# Substitutions in an antibody Fv against a cyclophilin TM1367-like protein

The target is a cyclophilin TM1367-like domain-containing protein from Halobacteria.

Target sequence: MSDLRVTVADRDLEAEWTDDAPETRAALEAALPVAGEATRWGDELYFDLELDAPLENAREAVPEGAIAYWPAGGKLCLFWGPTPASEDGEPRAAAPVTVVGRVTDTEPLDELDGEARVRLENDRQ

Starting Fv, with VH and VL each numbered sequentially: VH: EVQLVESGGGLVKPGGSLRLSCAASGFTVSSNFMHWVRQTPEKRLEWVATIDPGGNATYFPDSVKGRFTISRDNAKNSLYLQMNSLRAEDTAVYYCARAVRLDEDNSFKVIAVWGQGTTVTVSS VL: DIVMTQTPLSLSVTPGQPASISCKSSQRVLYYYLFILLNWYLQKPGQSPQLLIYYASNRASGVPDRFSGSGSGTDFTLKISRVEAEDVGVYYCMQSDNYFYTFGGGTKVEIK

The predicted pose of the binder on its target:
Amino acid sequence: MSDLRVTVADRDLEAEWTDDAPETRAALEAALPVAGEATRWGDELYFDLELDAPLENAREAVPEGAIAYWPAGGKLCLFWGPTPASEDGEPRAAAPVTVVGRVTDTEPLDELDGEARVRLENDRQ
Amino acid sequence: EVQLVESGGGLVKPGGSLRLSCAASGFTVSSNFMHWVRQTPEKRLEWVATIDPGGNATYFPDSVKGRFTISRDNAKNSLYLQMNSLRAEDTAVYYCARAVRLDEDNSFKVIAVWGQGTTVTVSS
Amino acid sequence: DIVMTQTPLSLSVTPGQPASISCKSSQRVLYYYLFILLNWYLQKPGQSPQLLIYYASNRASGVPDRFSGSGSGTDFTLKISRVEAEDVGVYYCMQSDNYFYTFGGGTKVEIK
């Protein structure tokens, strides 16, 4: 059972909430659905999203598939592989971010070329 | 002390091949983004190759893509640039360079450590 | 394709006088809100390039405070408040876009 549906261009992905970012999750969940034209940075896409949320258990290195929020810049981020910030081939944000969710299978993003529109919504199936 | 020393430059005919080496000391090549940047006779600087810390990904501009390969040898703490199908416009001084983190509040890396360069001349 | 245009191509400056170098990008240089990935390098005669300014305005370690960088968006400036003989060389701006790097064409600074 998927908590979230993440649509990247023409690809639908399933995602799950984490349980270690409750304030960010609450803010994001209340704002759903959200969408934006995302900027590409390595194997990361991000778009503008204003949430009233603090940093929670913030980190630079994130797991594959991470959905994260950067409060200082107001960005919602999706990671599936290395970025220009990576130190050991791991997904890594440019600054500490709050990981709030995770895409369960990132393989459909391996072929993605460039920027894309990203949409997040509750998955009620 | 952090140092990068390039070698392997020389004169080569168009269509030829050449392999450049960069010996690193004072840090571990495998833990860093490493780059090759060349300087043409007109003094233009051009980025030509990057290898990520894991060695899994390499990046090149269109001008050299398919002709140049970047690699490393962790045991020798060394970086290499294999240049094939060389052209006159590849004539340059080739620098090995390291990107470093200069600021603790962000993850960006800045190309800040450069070798002395090795000269490649591609001429009939 | 990002193009970085530097002006002027060369400067001849009387010692102690100020100098100003412009770097203009064909596209906005802004990455992750507020982090401006534009750097300046100085190549002194017979030397390799050395980092002078990073993130548009931060001086690298050991760089004198007579050097300052500013700008945002597409327009960036390097200023030398009082040029000294050791400041001669070629100045380059550089931006990064993901894994790709683009240098400006260079500005040669000489003493008159």

All structures and outcomes here are computed predictions, untested by experiment.

## VH Lys109→Leu

Does VH Lys109→Leu weaken or strengthen predicted binding?

It weakens it, so the starting design remains the baseline. This CDR-H3 lysine forms a salt bridge with target Glu87 and hydrogen-bonds to the backbone of target Ala85. Leucine can do neither, which may explain why the variant has no reliable placement on the target.

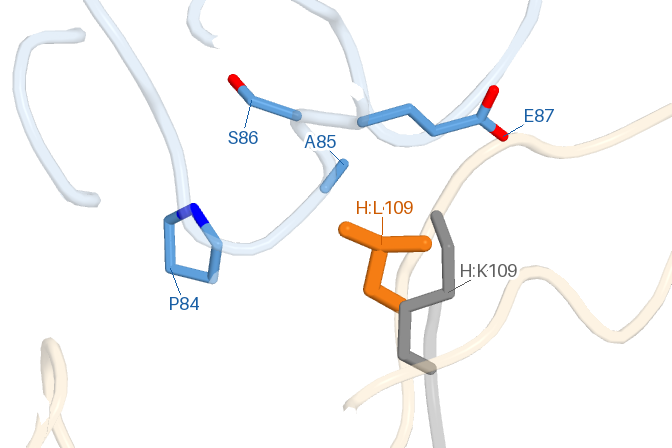
VH Lys109→Leu, with the old side chain gray, the new one orange, and target Pro84, Ala85, Ser86 and Glu87 blue. The close-ups each come from a single predicted structure, whose polar contacts are dashed; the text follows the consensus of the predictions, so the two can differ.

## VH Ser107→Lys

Is VH Ser107→Lys a help, a hindrance, or neither?

It is a major hindrance to predicted binding and is dropped. In CDR-H3, the serine hydrogen-bonds to the target's Glu60 and the backbone of Ala93 and Ala94, while resting against Ala94. The variant's bound structure is uncertain. Lysine could in principle pair with the glutamate, but is probably too long for this spot.

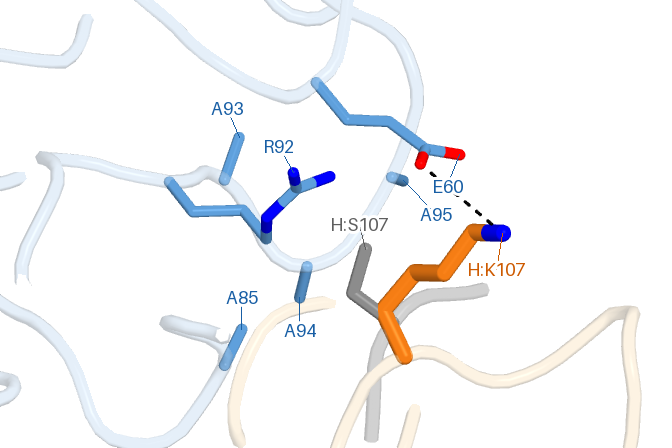
VH Ser107→Lys beside target Glu60, Ala93 and Ala94.

## VH Asp105→Ile

Where does VH Asp105→Ile belong: stronger binder, weaker binder, or no change?

It is predicted to be a much weaker binder, and the baseline stands. This CDR-H3 aspartate only grazes target Ala95 and Pro96, and the isoleucine variant cannot be placed with confidence. The contacts do not explain so large a loss.

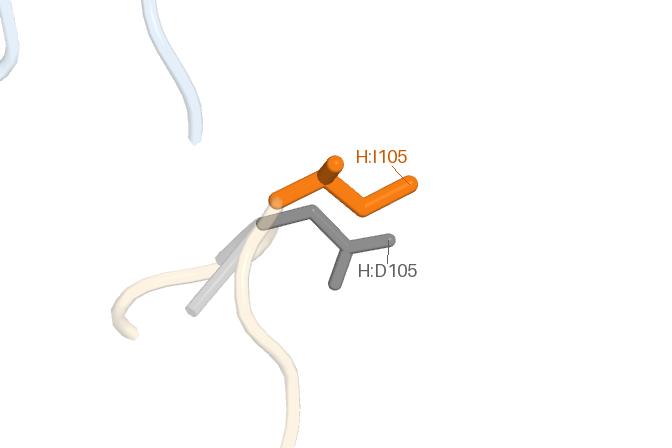
VH Asp105→Ile, with no target residue close enough to be drawn.

## VH Phe108→Leu

Consider VH Phe108→Leu. Does it raise, lower, or preserve modelled binding?

It raises it and enters the baseline. Both side chains reach from CDR-H3 to pack against target Trp41 and Ala94. The gain comes even though VH Ser107 loses its hydrogen bond to the backbone of target Ala93. The smaller leucine may fit more comfortably, but the contacts leave the reason open.

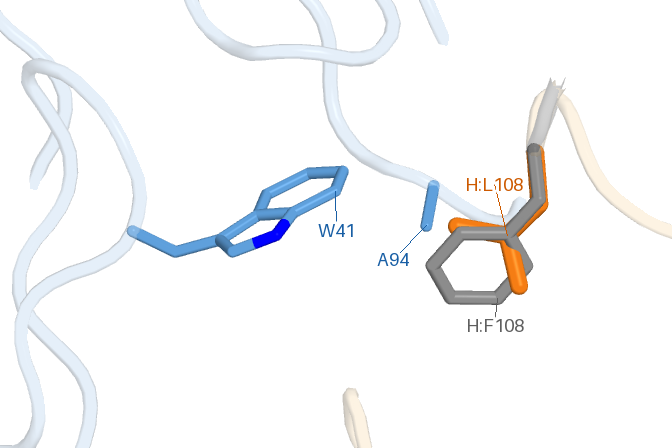
VH Phe108→Leu beside target Trp41 and Ala94.

## VH Gly54→Tyr

Does VH Gly54→Tyr reduce affinity for the target?

Yes, predicted affinity falls sharply, so glycine stays. It lies in CDR-H2, just brushing the target loop at Glu87, Asp88 and Gly89. With tyrosine, no dependable bound arrangement emerges. The ring may crowd that loop, or the CDR may need a backbone shape that glycine adopts more easily.

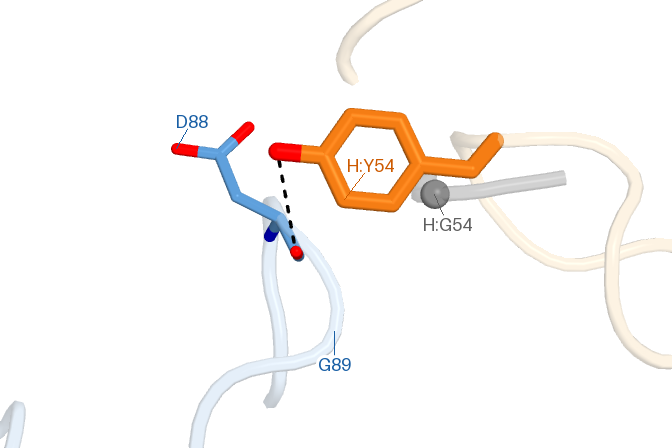
VH Gly54→Tyr beside target Asp88 and Gly89.

## VH Pro53→Arg

Does VH Pro53→Arg strengthen or weaken predicted binding?

It weakens it greatly and is set aside. The CDR-H2 proline rests against target Glu87, while arginine's contacts are too uncertain to describe. A positive charge might seem suited to this acidic loop, but proline's compact, rigid shape probably matters more.

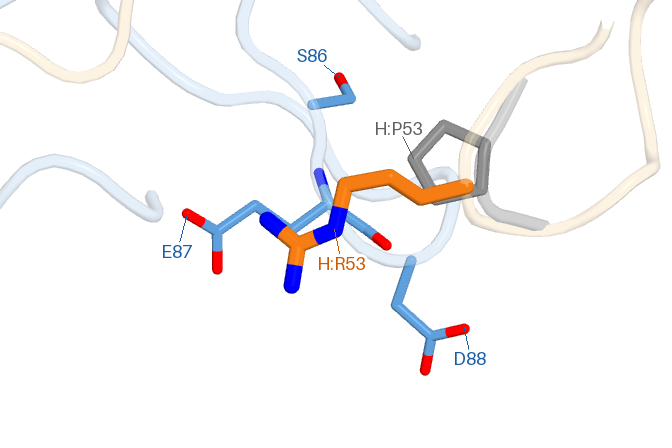
VH Pro53→Arg, laid onto the earlier design's pose, beside target Ser86, Glu87 and Asp88.

## VL Tyr33→Phe

What is the verdict on VL Tyr33→Phe: a help, a hindrance, or neither?

It helps predicted binding and joins VH Leu108 in the baseline. Before this step, the CDR-L1 tyrosine hydrogen-bonds to target Glu44 and lies against target Trp70, Lys75, Cys77 and Ala94. Phenylalanine gives up Glu44 and Ala94, keeps the rest, and adds packing with target Tyr46, Ala95 and Val97, plus a backbone hydrogen bond to Tyr46.

Shedding the hydroxyl probably lets the ring settle into this largely nonpolar pocket. That appears to outweigh the contacts lost between VH Arg101, Ser107 and Lys109 and target Glu60, Ala94 and Ala85, respectively.

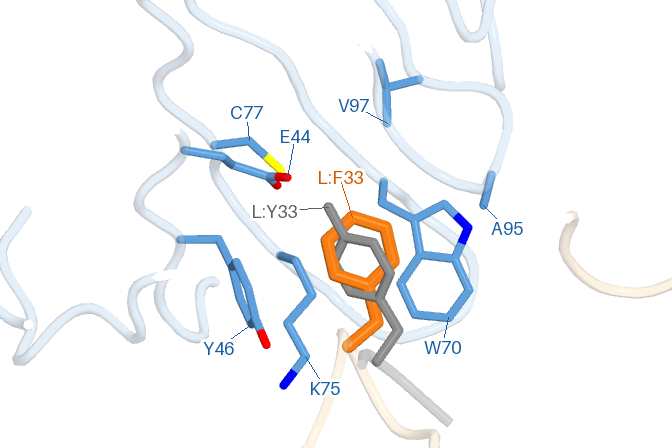
VL Tyr33→Phe among target Glu44, Tyr46, Trp70, Lys75, Cys77, Ala95 and Val97.

## VH Asn106→Glu

Does VH Asn106→Glu give a stronger binder, a weaker one, or no change?

It gives a far weaker predicted binder and is not kept. The CDR-H3 asparagine skims target Ala94, and glutamate makes only glancing contact with target Glu60 and Ala94. Elsewhere, VL Phe35 parts from target Trp70. Repulsion between the new glutamate and target Glu60 is a plausible cause.

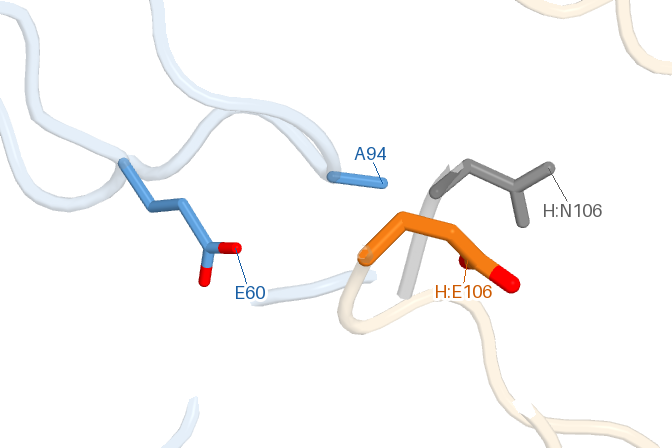
VH Asn106→Glu beside target Glu60 and Ala94.

## VL Phe33→Met

Take VL Phe33→Met. Does it raise, lower, or preserve computed binding?

It lowers it steeply, so phenylalanine stays. Methionine touches target Trp70, Ala94 and Ala95, but loses the ring's hold on target Tyr46, Lys75, Cys77 and Val97. VL Tyr32 also loses its hydrogen bond to target Ala94, and VL Phe35 leaves target Trp70. Together with the tyrosine result, this suggests a pocket that prefers a flat, wholly nonpolar ring.

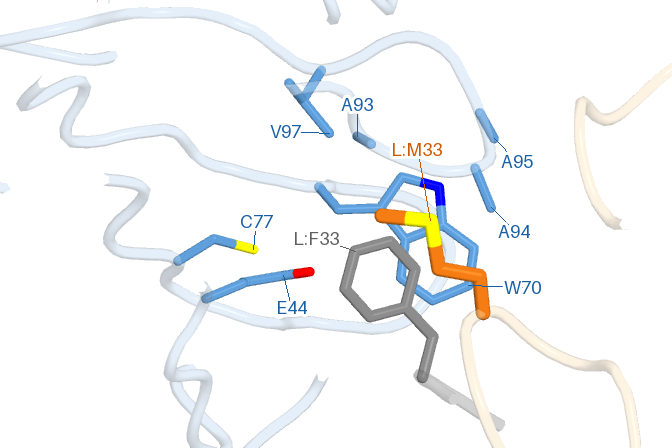
VL Phe33→Met among target Trp70, Cys77, Ala94, Ala95 and Val97.

## VL Tyr32→Phe

Does VL Tyr32→Phe reduce the Fv's affinity?

Yes, modelled affinity decreases, and the baseline holds. This CDR-L1 tyrosine hydrogen-bonds to target Glu44 and the backbone of target Ala94. Phenylalanine still packs against target Trp41, Tyr46 and Ala94 and adds Trp70, but those bonds vanish. VL Tyr31 and Phe33 lose contacts too, while VH Arg101, Ser107 and Lys109 regain theirs. Unlike the hydroxyl at VL position 33, this one seems to help anchor the loop.

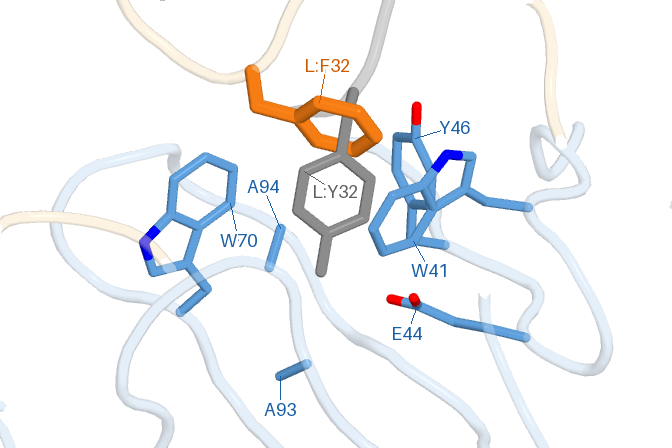
VL Tyr32→Phe among target Trp41, Glu44, Tyr46, Trp70 and Ala94.

## VL Asn98→Asp

Would VL Asn98→Asp help binding, hinder it, or do neither?

It is predicted to hinder it severely and is discarded. Either CDR-L3 residue lies against target Trp41 and hydrogen-bonds to the backbone of target Gly42, so local contacts do not explain the drop. Farther off, VL Phe33 and Phe35 lose packing with target Tyr46 and Trp70, respectively. A negative charge may be poorly tolerated on this acidic target.

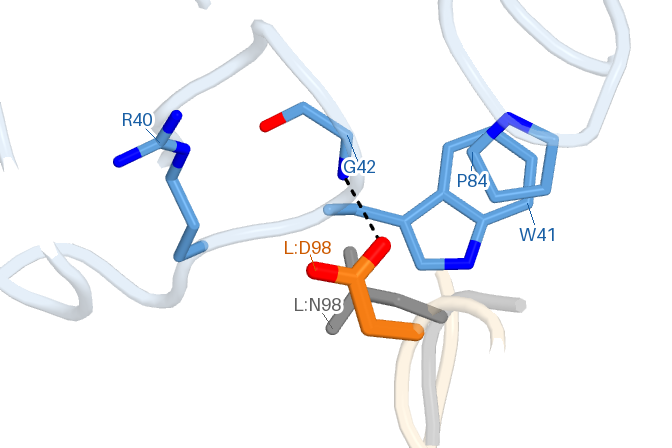
VL Asn98→Asp beside target Arg40, Trp41, Gly42 and Pro84.

## VL Tyr31→Leu

Which bin fits VL Tyr31→Leu: stronger binder, weaker binder, or no change?

The prediction is a much weaker binder, so tyrosine remains. Its backbone hydrogen-bonds to target Tyr46, which leucine hardly reaches. VL Tyr32 loses its bond to target Ala94 and VL Phe35 leaves target Trp70, although VH Arg101 recovers its salt bridge to target Glu60. Since the original contact uses the backbone, the ring may act indirectly by shaping CDR-L1.

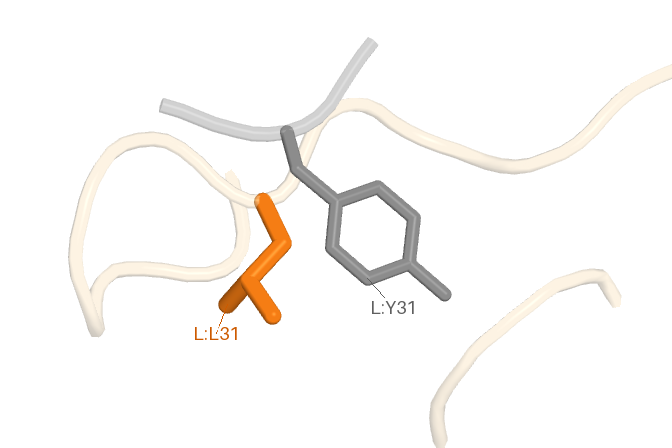
VL Tyr31→Leu, with no target residue near enough to show.

## VL Ser96→Arg

Consider VL Ser96→Arg. Does it raise, lower, or preserve predicted binding?

It raises it greatly and is carried into the baseline. The CDR-L3 serine has no consistent contact with the target, whereas arginine reaches target Trp41. VL Leu30 and Leu37 now close against the same tryptophan, while VH Phe33 loses touch with target Pro84. The gain may come from enclosing the indole more fully, perhaps with a cation–π attraction.

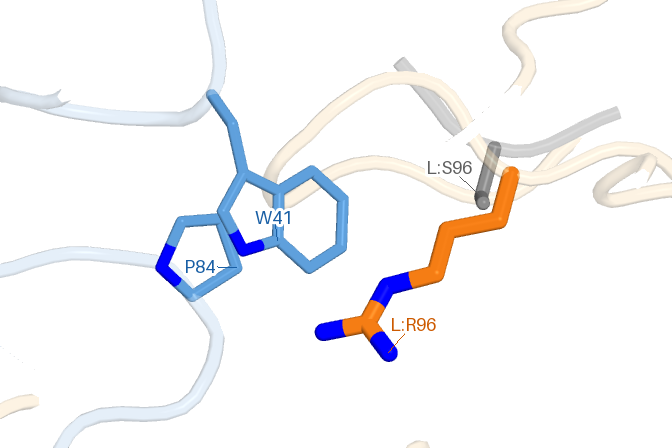
VL Ser96→Arg beside target Trp41 and Pro84.

## VL Leu37→Asn

Does VL Leu37→Asn reduce affinity for the target?

Yes, expected affinity drops heavily, and leucine is retained. This CDR-L1 leucine packs against target Trp41, while asparagine finds no lasting partner on the target. VL Leu30 also leaves the tryptophan, and VL Tyr31 and Tyr32 lose hydrogen bonds to target Tyr46 and Ala94. Renewed contacts from VH Arg101 and Ser107 do not compensate. A polar amide probably disrupts the nonpolar wall around the indole.

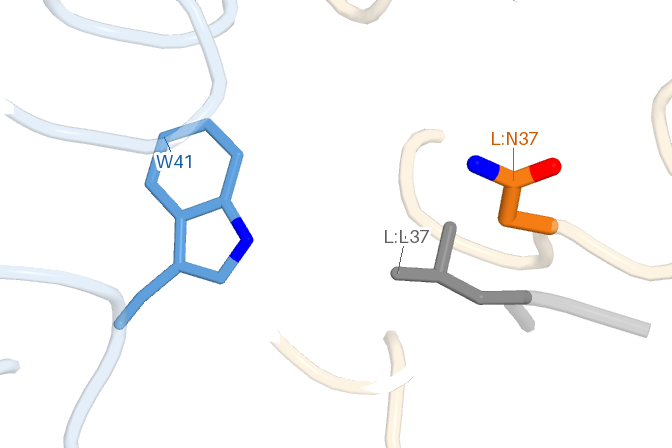
VL Leu37→Asn beside target Trp41.

## VH Phe108→Leu + VL Tyr33→Phe + VL Ser96→Arg

Which variant ranks highest overall?

The one carrying these three substitutions, which is predicted to bind far better than the start and has a confidently modelled interface.

Its sequence: VH: EVQLVESGGGLVKPGGSLRLSCAASGFTVSSNFMHWVRQTPEKRLEWVATIDPGGNATYFPDSVKGRFTISRDNAKNSLYLQMNSLRAEDTAVYYCARAVRLDEDNSLKVIAVWGQGTTVTVSS VL: DIVMTQTPLSLSVTPGQPASISCKSSQRVLYYFLFILLNWYLQKPGQSPQLLIYYASNRASGVPDRFSGSGSGTDFTLKISRVEAEDVGVYYCMQRDNYFYTFGGGTKVEIK

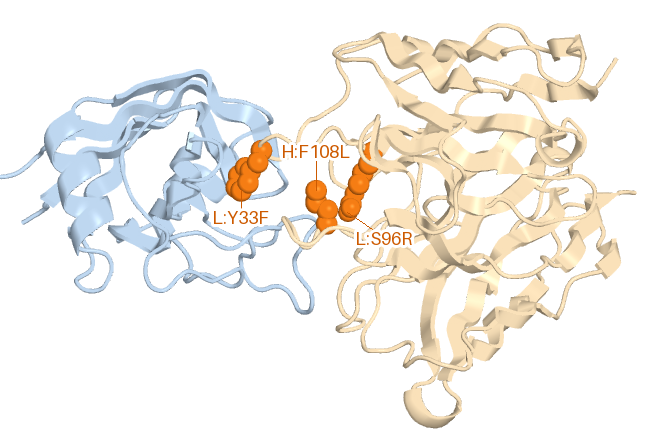
The final complex, with the target pale blue, the Fv pale orange, and the side chains that differ from the start as orange spheres.

## What does this target want from a binder?

The predictions favor surrounding target Trp41 with leucines at VH 108, VL 30 and VL 37, arginine at VL 96 and neutral asparagine at VL 98. Nearby, they favor different aromatics side by side: VL Tyr32, whose hydroxyl can bond to target Glu44, and VL Phe33, whose bare ring suits the pocket lined by target Tyr46, Trp70, Cys77 and Val97. Tyrosine is also preferred to leucine at VL 31.

Along the target's loops, they favor compact residues at VH Pro53, Gly54 and Ser107, and keeping VH Asp105 and Lys109. They disfavor bulk at those compact positions, even with a complementary charge, as well as new acids at VH 106 or VL 98, methionine at VL 33, and a polar amide at VL 37 beside target Trp41.